Scientist: We have a nanobody against the ABM domain-containing protein from Mariluticola halotolerans, each chain numbered sequentially.

The target: MMSNLRAAVATLFFALPSTGFAQDGTILVIASHPVIDYEQWRTVYDGFADEQRAGGVLEEEVLRDIENPNMVYVLHRFTDVAAANAYFASPVLQAGMKDAGVAGPPTIAIVRSAD

The starting design: QVQLVESGGGLVQAGDSLRLSCAASGRTLSDYAVGWFRQALGKEREFVAVINWIRDSTYYTDSVKGRFTISRDNAKNTVYLQMNSLKPEDTAVYYCARPMWRIVNIATDESLYYYWGQGTQVTVSS

Predicted structure:
């Protein structure tokens, strides 16, 4: 039984020209701050998972300092700084951070991939 | 929640000095970087100077190095830009700005700034 299925794949190269601008890489917001109690802080943090997705957070990760487990490093990836500012300006998020038991003001680095 | 107000602009002659002030209401400036930017008529806004909150380290665009000095007075919640040896090319509206966060970056890119003042005009006649 013969099957002559042949897809003419070459006819539809998406020749969508990139506009030629450099593709802005995403940015990573690295926040560090102490917490009063990690487990309680983490419970509140995890409760914002839907708000993170809706607010434009592309990736997140929680890290703990190896010598002070109540010093957290929180990674948030955004399209750009404007997206990060819009997300963190939310009154709901700011109230949630207060409730979570952050024990000092965060220190922020804003970075992009070297590659 | 933070308002920045620039003052101290005016009309001066080439070679003169001016001191601009950036006063904040609301939260203090002492925990934040504060930057000065300027926009000449028909041009894009450009970075001038920044003072960071970590040890008050400073950075300047090349065209103003040695002539401009940024400083901070925490008691007055105010940042200053001392502008000496002014040139006609320094004519612009000058804005102060602050990031949303306590960033550790040397913040020369205006996209890193969230709060902006309304600006003060500096005009340097030849």
């Amino acid at each position: 039984m013969m099957s002559n299925l042949r897809a003419a794949v070459a006819t539809l190269f998406f020749a969508l020209p990139s506009t030629g601008f450099a593709q802005d890489g995403t940015i990573l917001v690295i926040a560090s701050h102490p917490v009063i109690d990690y487990e309680q802080w983490r419970t509140v943090y995890d409760g914002f998972a839907d708000e993170q997705r809706a607010g434009g957070v592309l990736e997140e990760e929680v890290l703990r300092d190896i010598e002070n487990p109540n010093m957290v490093y929180v990674l948030h990836r955004f399209t750009d700084v404007a997206a990060a500012n819009a997300y963190f300006a939310s009154p709901v998020l700011q109230a949630g951070m207060k409730d979570a038991g952050v024990a000092g003001p965060p220190t922020i680095a804003i970075v992009r991939s070297a590659d | 929640q933070v308002q920045l107000v620039e003052s101290g602009g005016g009309l001066v002659q080439a070679g003169d000095s001016l001191r601009l002030s950036c006063a904040a209401s609301g939260r203090t400036l002492s925990d934040y970087a504060v930057g000065w930017f300027r926009q000449a008529l028909g041009k894009e806004r450009e970075f001038v100077a920044v003072i960071n909150w970590i040890r008050d380290s400073t950075y300047y665009t090349d065209s103003v190095k040695g002539r401009f000095t940024i400083s901070r007075d925490n008691a007055k919640n105010t940042v200053y830009l001392q502008m000496n040896s002014l040139k006609p090319e320094d004519t612009a509206v000058y804005y102060c700005a602050r990031p949303m966060w306590r960033i550790v970056n040397i913040a020369t890119d205006e996209s890193l700034y969230y709060y902006w003042g309304q600006g003060t005009q500096v005009t340097v006649s030849s």

How does it sit?

Colleague: All structures and binding changes here are computational predictions, not observations. The binder's CDR3 runs along a target strand, T107 to V111, with binder R102 and V104 making backbone hydrogen bonds to target I108. Binder M100 and W101 lie against the helix carrying target N85 and F88.

Scientist: Take the binder mutant Y32F+M100Y+W101Y. Y32, in CDR1, has no steady contact. M100 touches target N85, F88 and A89, while W101 covers target A84, N85, F88, I108 and I110.

Colleague: It comes out ahead in the prediction and becomes the template, our best design so far. The pose shifts: F32 meets target P105, and Y100 reaches target M97, P105 and P106. Y101 sits among target F88, M97, P106 and I108, hydrogen-bonding to the F88 backbone. Burying a ring while satisfying its hydroxyl plausibly helps, though the swaps aren't separated.

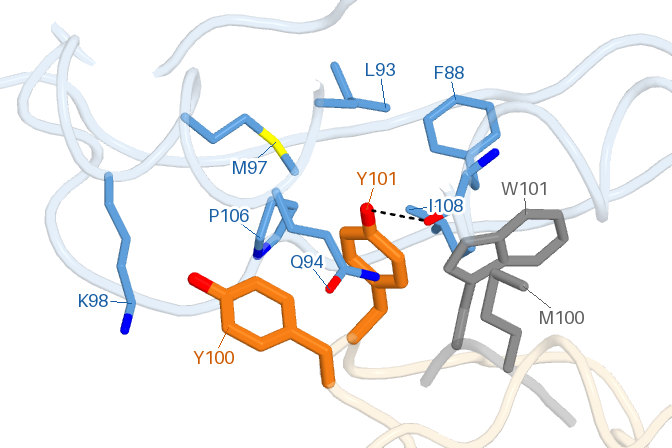
W101Y and M100Y near target F88, M97 and P106, with old side chains gray, new ones orange and target residues blue. Only one of the repeated predictions is pictured each time, with dashes for its possible hydrogen bonds; the discussion ignores those that don't recur across predictions.

Scientist: What about Y101W+R102Q+N105S? Besides Y101 in that pocket, it changes binder R102, which lies on target T107 and bonds to the surrounding backbone, and binder N105, which bonds to the backbone of target I110.

Colleague: Predicted binding is much weaker, and no reliable pose emerges. Disturbing both the pocket and the strand contacts may be too much.

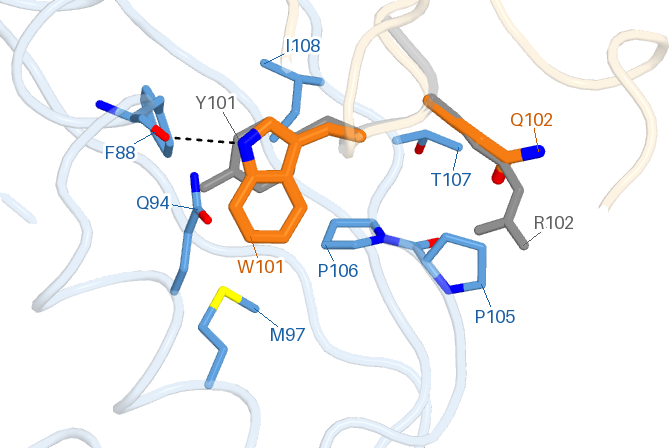
Y101W and R102Q beside target F88, M97 and T107.

Scientist: And Y101W alone, replacing the tyrosine bonded to target F88?

Colleague: That is predicted to be deleterious. Tryptophan still touches target F88, P106 and I108, but loses M97 and the hydrogen bond. The pose moves, costing binder R102 its bonds to target P105 and P106, although other bonds form. The bulkier ring, lacking a hydroxyl, apparently fits less well.

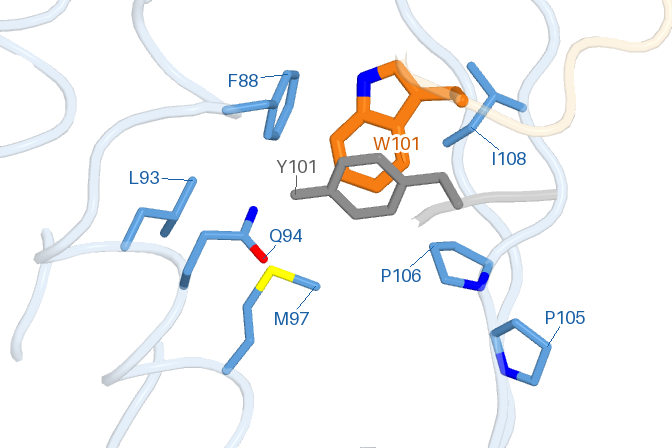
Y101W among target F88, M97, P106 and I108.

Scientist: How does R55G+Y100L+Y101W fare? Binder R55, in CDR2, has no lasting contact, Y100 rests on target M97, P105 and P106, and Y101 occupies the pocket.

Colleague: It falls far behind in the prediction, without a trustworthy pose. Tryptophan is already unfavorable, and leucine or glycine may add to the cost.

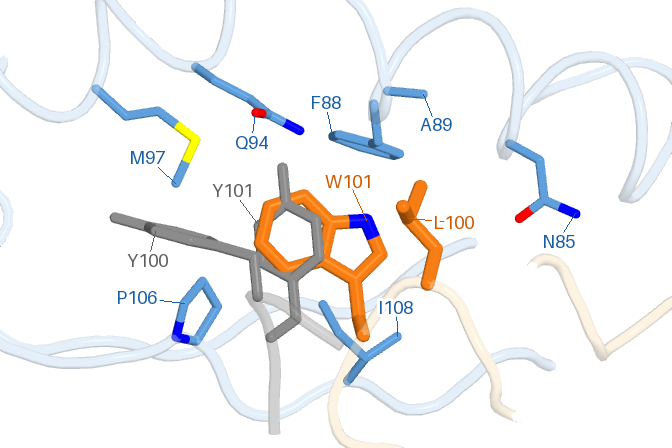
Y101W and Y100L near target F88, Q94 and M97.

Scientist: D56G+Y100M+Y101W replaces the same tyrosines with the starting residues and changes binder D56, a CDR2 residue with no stable contact.

Colleague: Predicted binding is far weaker. M100 and W101 return toward target N85 and F88, G56 makes no steady contact, and binder F32 leaves target P105. This resembles the starting pose, suggesting that the tyrosines support the newer one.

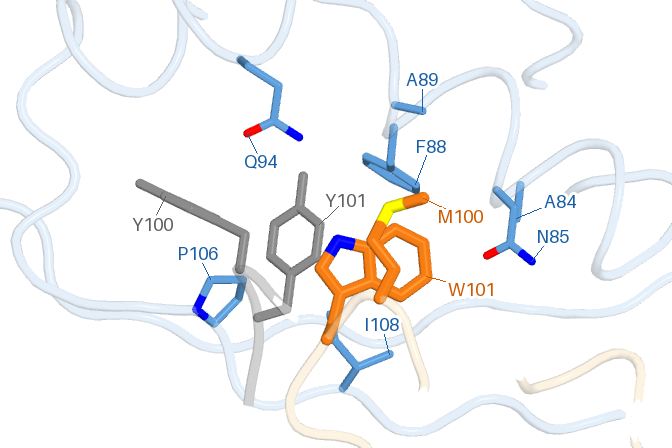
Y101W and Y100M near target A84, N85, F88 and A89.

Scientist: Consider F32N+R102G+S111M. Binder F32 touches target P105, R102 follows the strand at target T107, and S111 only grazes target N85 and A89.

Colleague: The mutant is predicted to be strongly deleterious, and its placement is uncertain. Glycine could loosen the stretch that pairs with the strand, and asparagine is probably a poorer partner for proline than an aromatic ring. Methionine's share is unknown.

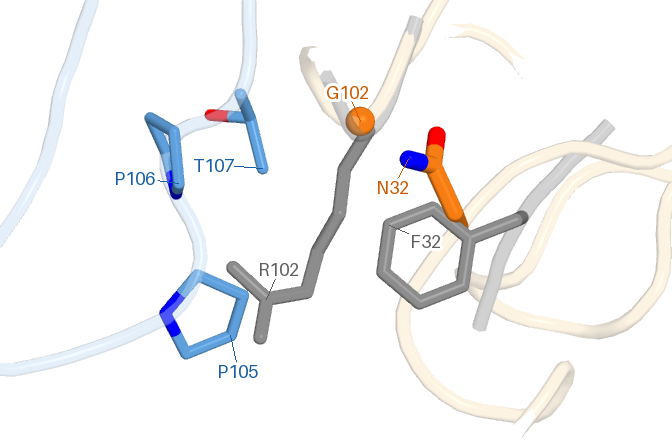
R102G and F32N beside target P105, P106 and T107.

Scientist: What of Y100Q+R102V+Y114Q? Binder Y100 lies on target M97, P105 and P106, R102 on target T107, and Y114 on target Q94.

Colleague: It comes out well behind in the prediction, with no dependable pose. Losing the aromatic rings and arginine's long side chain probably strips away packing, but no single swap can be blamed.

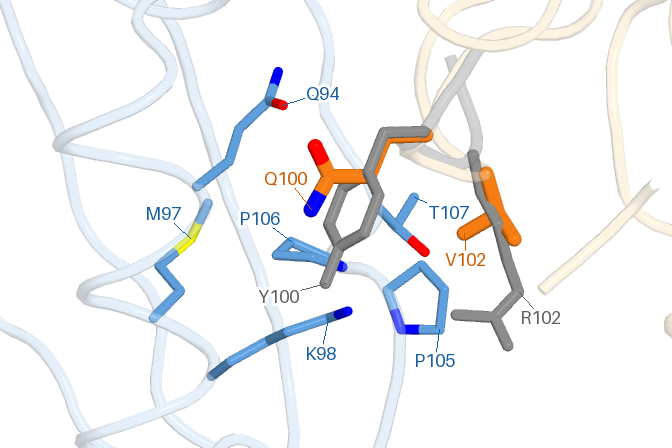
R102V and Y100Q, laid onto the template's pose, near target Q94, M97 and T107.

Scientist: And F32Y+V104A+S111P? Binder F32 contacts target P105, V104 bonds to target I108 and rests on A109, and S111 skims the helix.

Colleague: Predicted binding is much weaker. A104 keeps the backbone bond but loses target A109, Y32 hardly reaches target P105, and P111 just brushes target N85. Backbone pairing seems to need side-chain packing around it, though proline might also strain the loop.

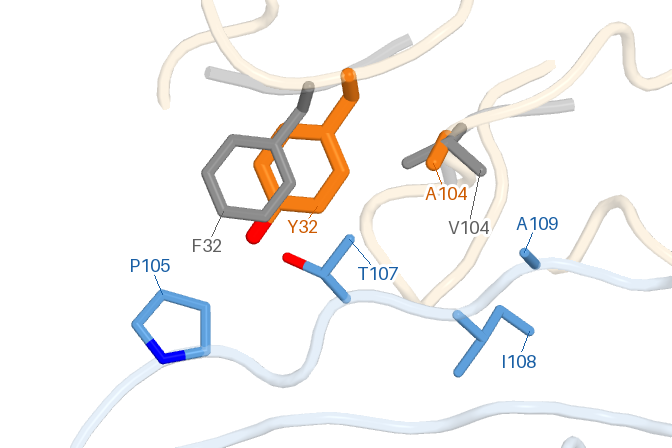
V104A and F32Y near target P105, I108 and A109.

Scientist: S111I changes only that binder serine, which scarcely reaches target N85 and A89.

Colleague: This swap is predicted to be beneficial, and the mutant becomes the template. Isoleucine settles against both residues. A larger nonpolar side chain likely fills the space that serine leaves over the helix.

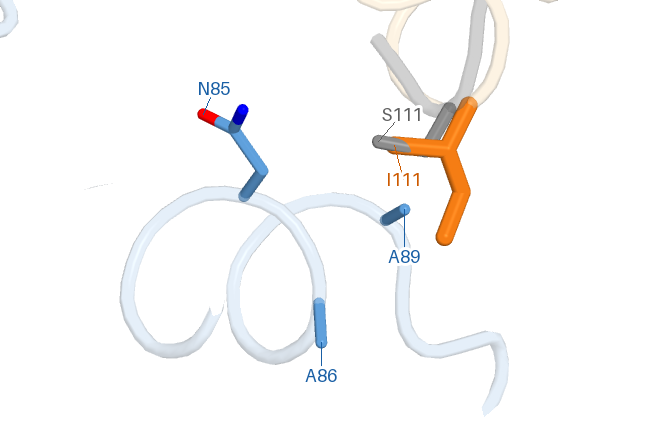
S111I facing target N85, A86 and A89.

Scientist: Then S57R+A107P+Y114T. Binder S57 in CDR2 and A107 in CDR3 have no steady contacts, and Y114 now only brushes target Q94.

Colleague: Predicted binding is stronger, so all three swaps enter the template. R57 and P107 make no steady contact, and T114 remains marginal, so their own contacts don't explain the gain. Elsewhere, binder N105 gains packing against target A109 and I110, and binder I111 reaches target A86. Proline might steady the loop, but that is conjecture.

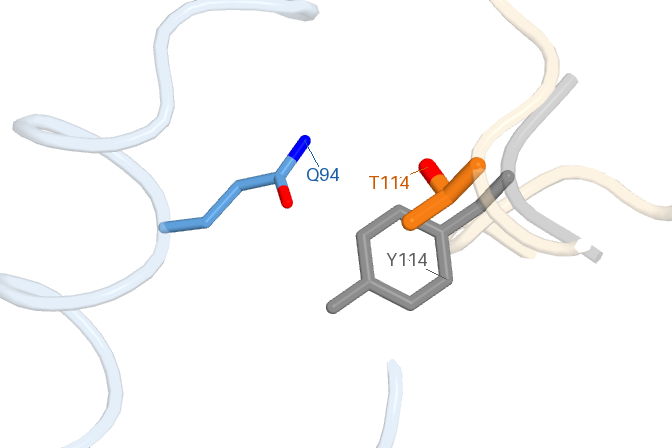
Y114T beside target Q94.

Scientist: What happens with Y100R+V104P+D109N? In this template, binder Y100 lies against target Q94, V104 pairs with target I108, and D109 hydrogen-bonds to target N85.

Colleague: It is predicted to be highly deleterious, and no convincing pose is found. Proline has no backbone NH to donate and could break the strand pairing. The altered charges may contribute too.

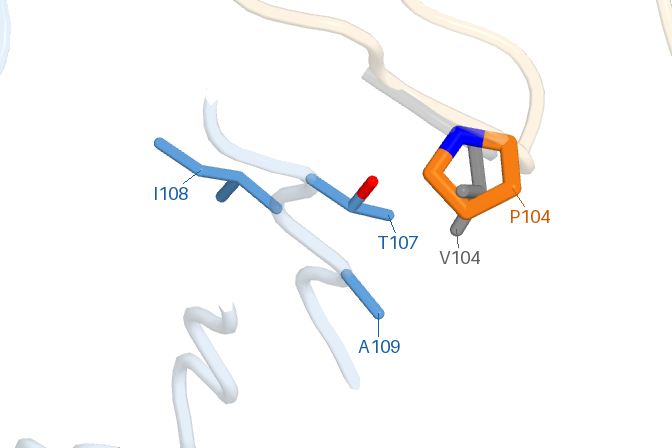
V104P alongside target T107, I108 and A109.

Scientist: And Y100G+N105V+L112R? Binder Y100 touches target Q94, N105 sits on target A109 and I110 with its hydrogen bond, and L112 contacts target N85.

Colleague: The prediction puts it far behind, with the pose unresolved. Glycine removes a ring, valine's side chain cannot hydrogen-bond, and arginine replaces nonpolar packing with a charge. Any of these could matter.

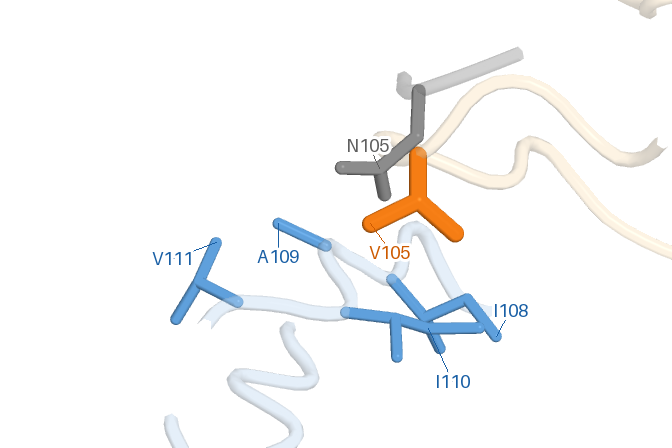
N105V, laid onto the template's pose, beside target A109 and I110.

Scientist: How about Y100M+Y101W+I111S? Binder Y100 is on target Q94, Y101 is in the F88 pocket, and I111 covers target N85, A86 and A89.

Colleague: Predicted binding is far weaker, and no pose can be trusted. This undoes the changes at 101 and 111, each favored on its own, so the helical region probably loses support on both sides.

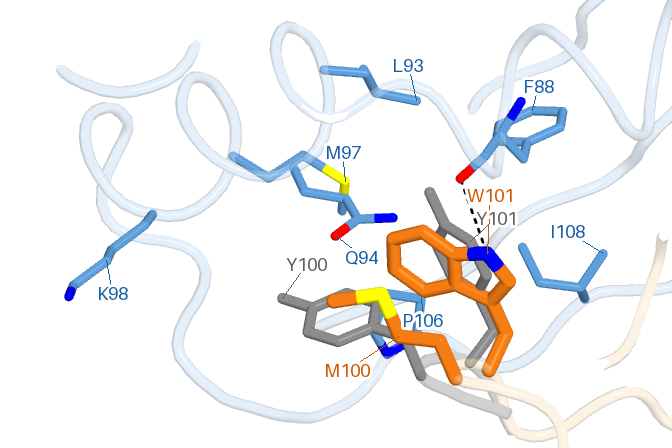
Y101W and Y100M near target F88, Q94 and M97.

Scientist: Y100M+Y101W+P107A changes those same tyrosines, along with binder P107, which has no steady contact.

Colleague: It comes out far behind in the prediction. The pose shifts, M100 moves onto target F88 and A89, and W101 lacks tyrosine's hydrogen bond. Binder F32 and N105 lose packing, while A107 stays out of contact. Binder I111 gains contacts, but these apparently cannot compensate.

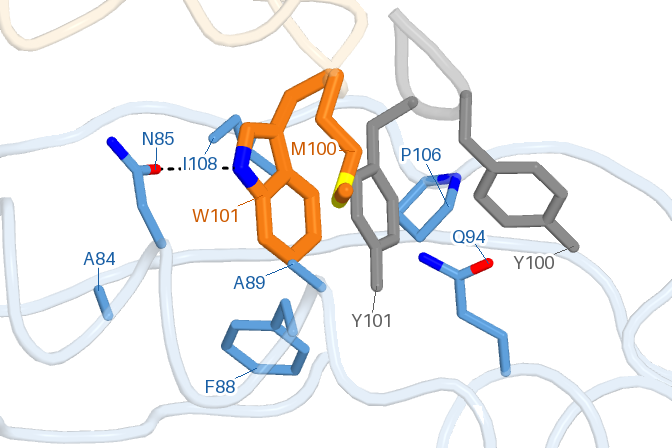
Y101W and Y100M near target F88, A89 and P106.

Scientist: What does L112A do? That binder leucine leans on target N85.

Colleague: The swap is predicted to be deleterious. Alanine makes no steady contact, binder D109 loses its bond to target N85, and binder N105 slips off target A109. Leucine may therefore brace its neighbors as well as touch the helix.

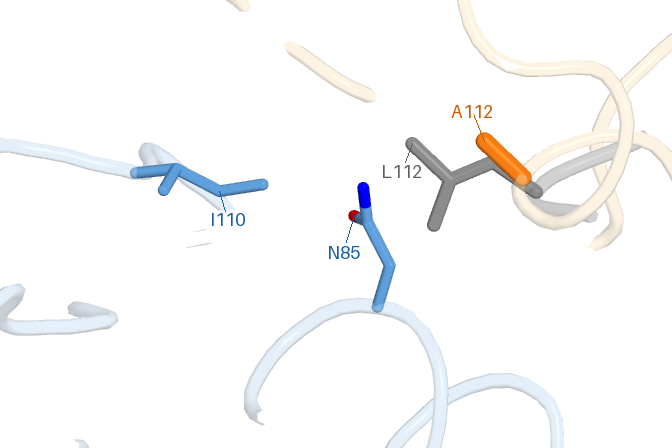
L112A near target N85 and I110.

Scientist: And R102S? The binder's arginine pairs through its backbone with target P106 and I108, and both lies on and hydrogen-bonds to target T107.

Colleague: Predicted binding is weaker. Serine keeps the backbone bonds and still touches T107, but the hydrogen bond to that threonine disappears. Arginine's reach probably adds something that backbone pairing cannot supply.

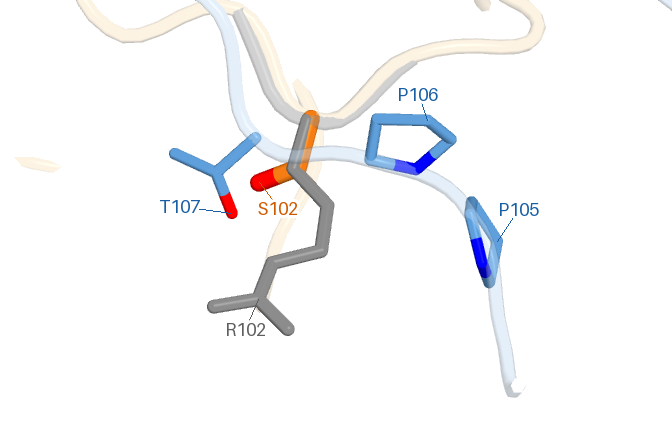
R102S beside target P105, P106 and T107.

Scientist: What about N105S? The binder's asparagine rests on target A109 and I110 and bonds to the I110 backbone.

Colleague: It comes out behind in the prediction. Serine holds no steady contact, and binder R102 also loses its bond to target T107. Serine is polar but seems too short to do the amide's job.

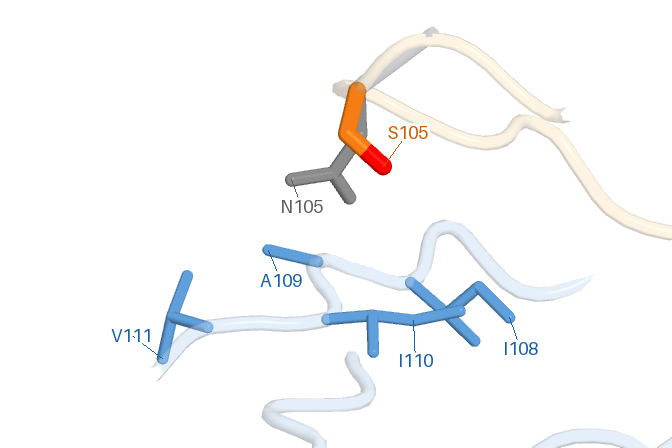
N105S alongside target A109, I110 and V111.

Scientist: Which design is best overall?

Colleague: The template carrying Y32F+S57R+M100Y+W101Y+A107P+S111I+Y114T. Its predicted binding is much stronger than the starting design's, and its interface is modelled with confidence.

Its sequence: QVQLVESGGGLVQAGDSLRLSCAASGRTLSDFAVGWFRQALGKEREFVAVINWIRDRTYYTDSVKGRFTISRDNAKNTVYLQMNSLKPEDTAVYYCARPYYRIVNIPTDEILYTYWGQGTQVTVSS

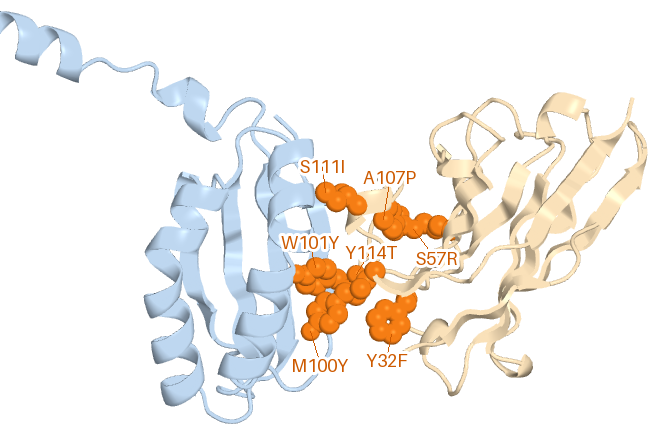
The final complex, with the target pale blue, the binder pale orange and side chains that differ from the start as orange spheres.

Scientist: So what does this target want from a binder?

Colleague: The predictions favor a CDR3 that pairs with the target's strand while covering the neighboring helical surface. Along the strand, binder 102 and 104 supply backbone bonds. A long polar arginine at 102 reaches target T107, and an asparagine at 105 bonds to the backbone of target I110. At binder 101, tyrosine is favored for fitting the nonpolar pocket and bonding to the backbone of target F88. Sizeable aliphatic side chains at binder 111 and 112 suit the helix around target N85.

The predictions also lean toward binder F32 on target P105, Y100 on target Q94, V104 on target A109 and D109 on target N85, though these are only tested in combinations. They disfavor tryptophan at binder 101, serine at 102, 105 or 111, and alanine at 112. Glycine or proline in the strand-pairing stretch also looks risky.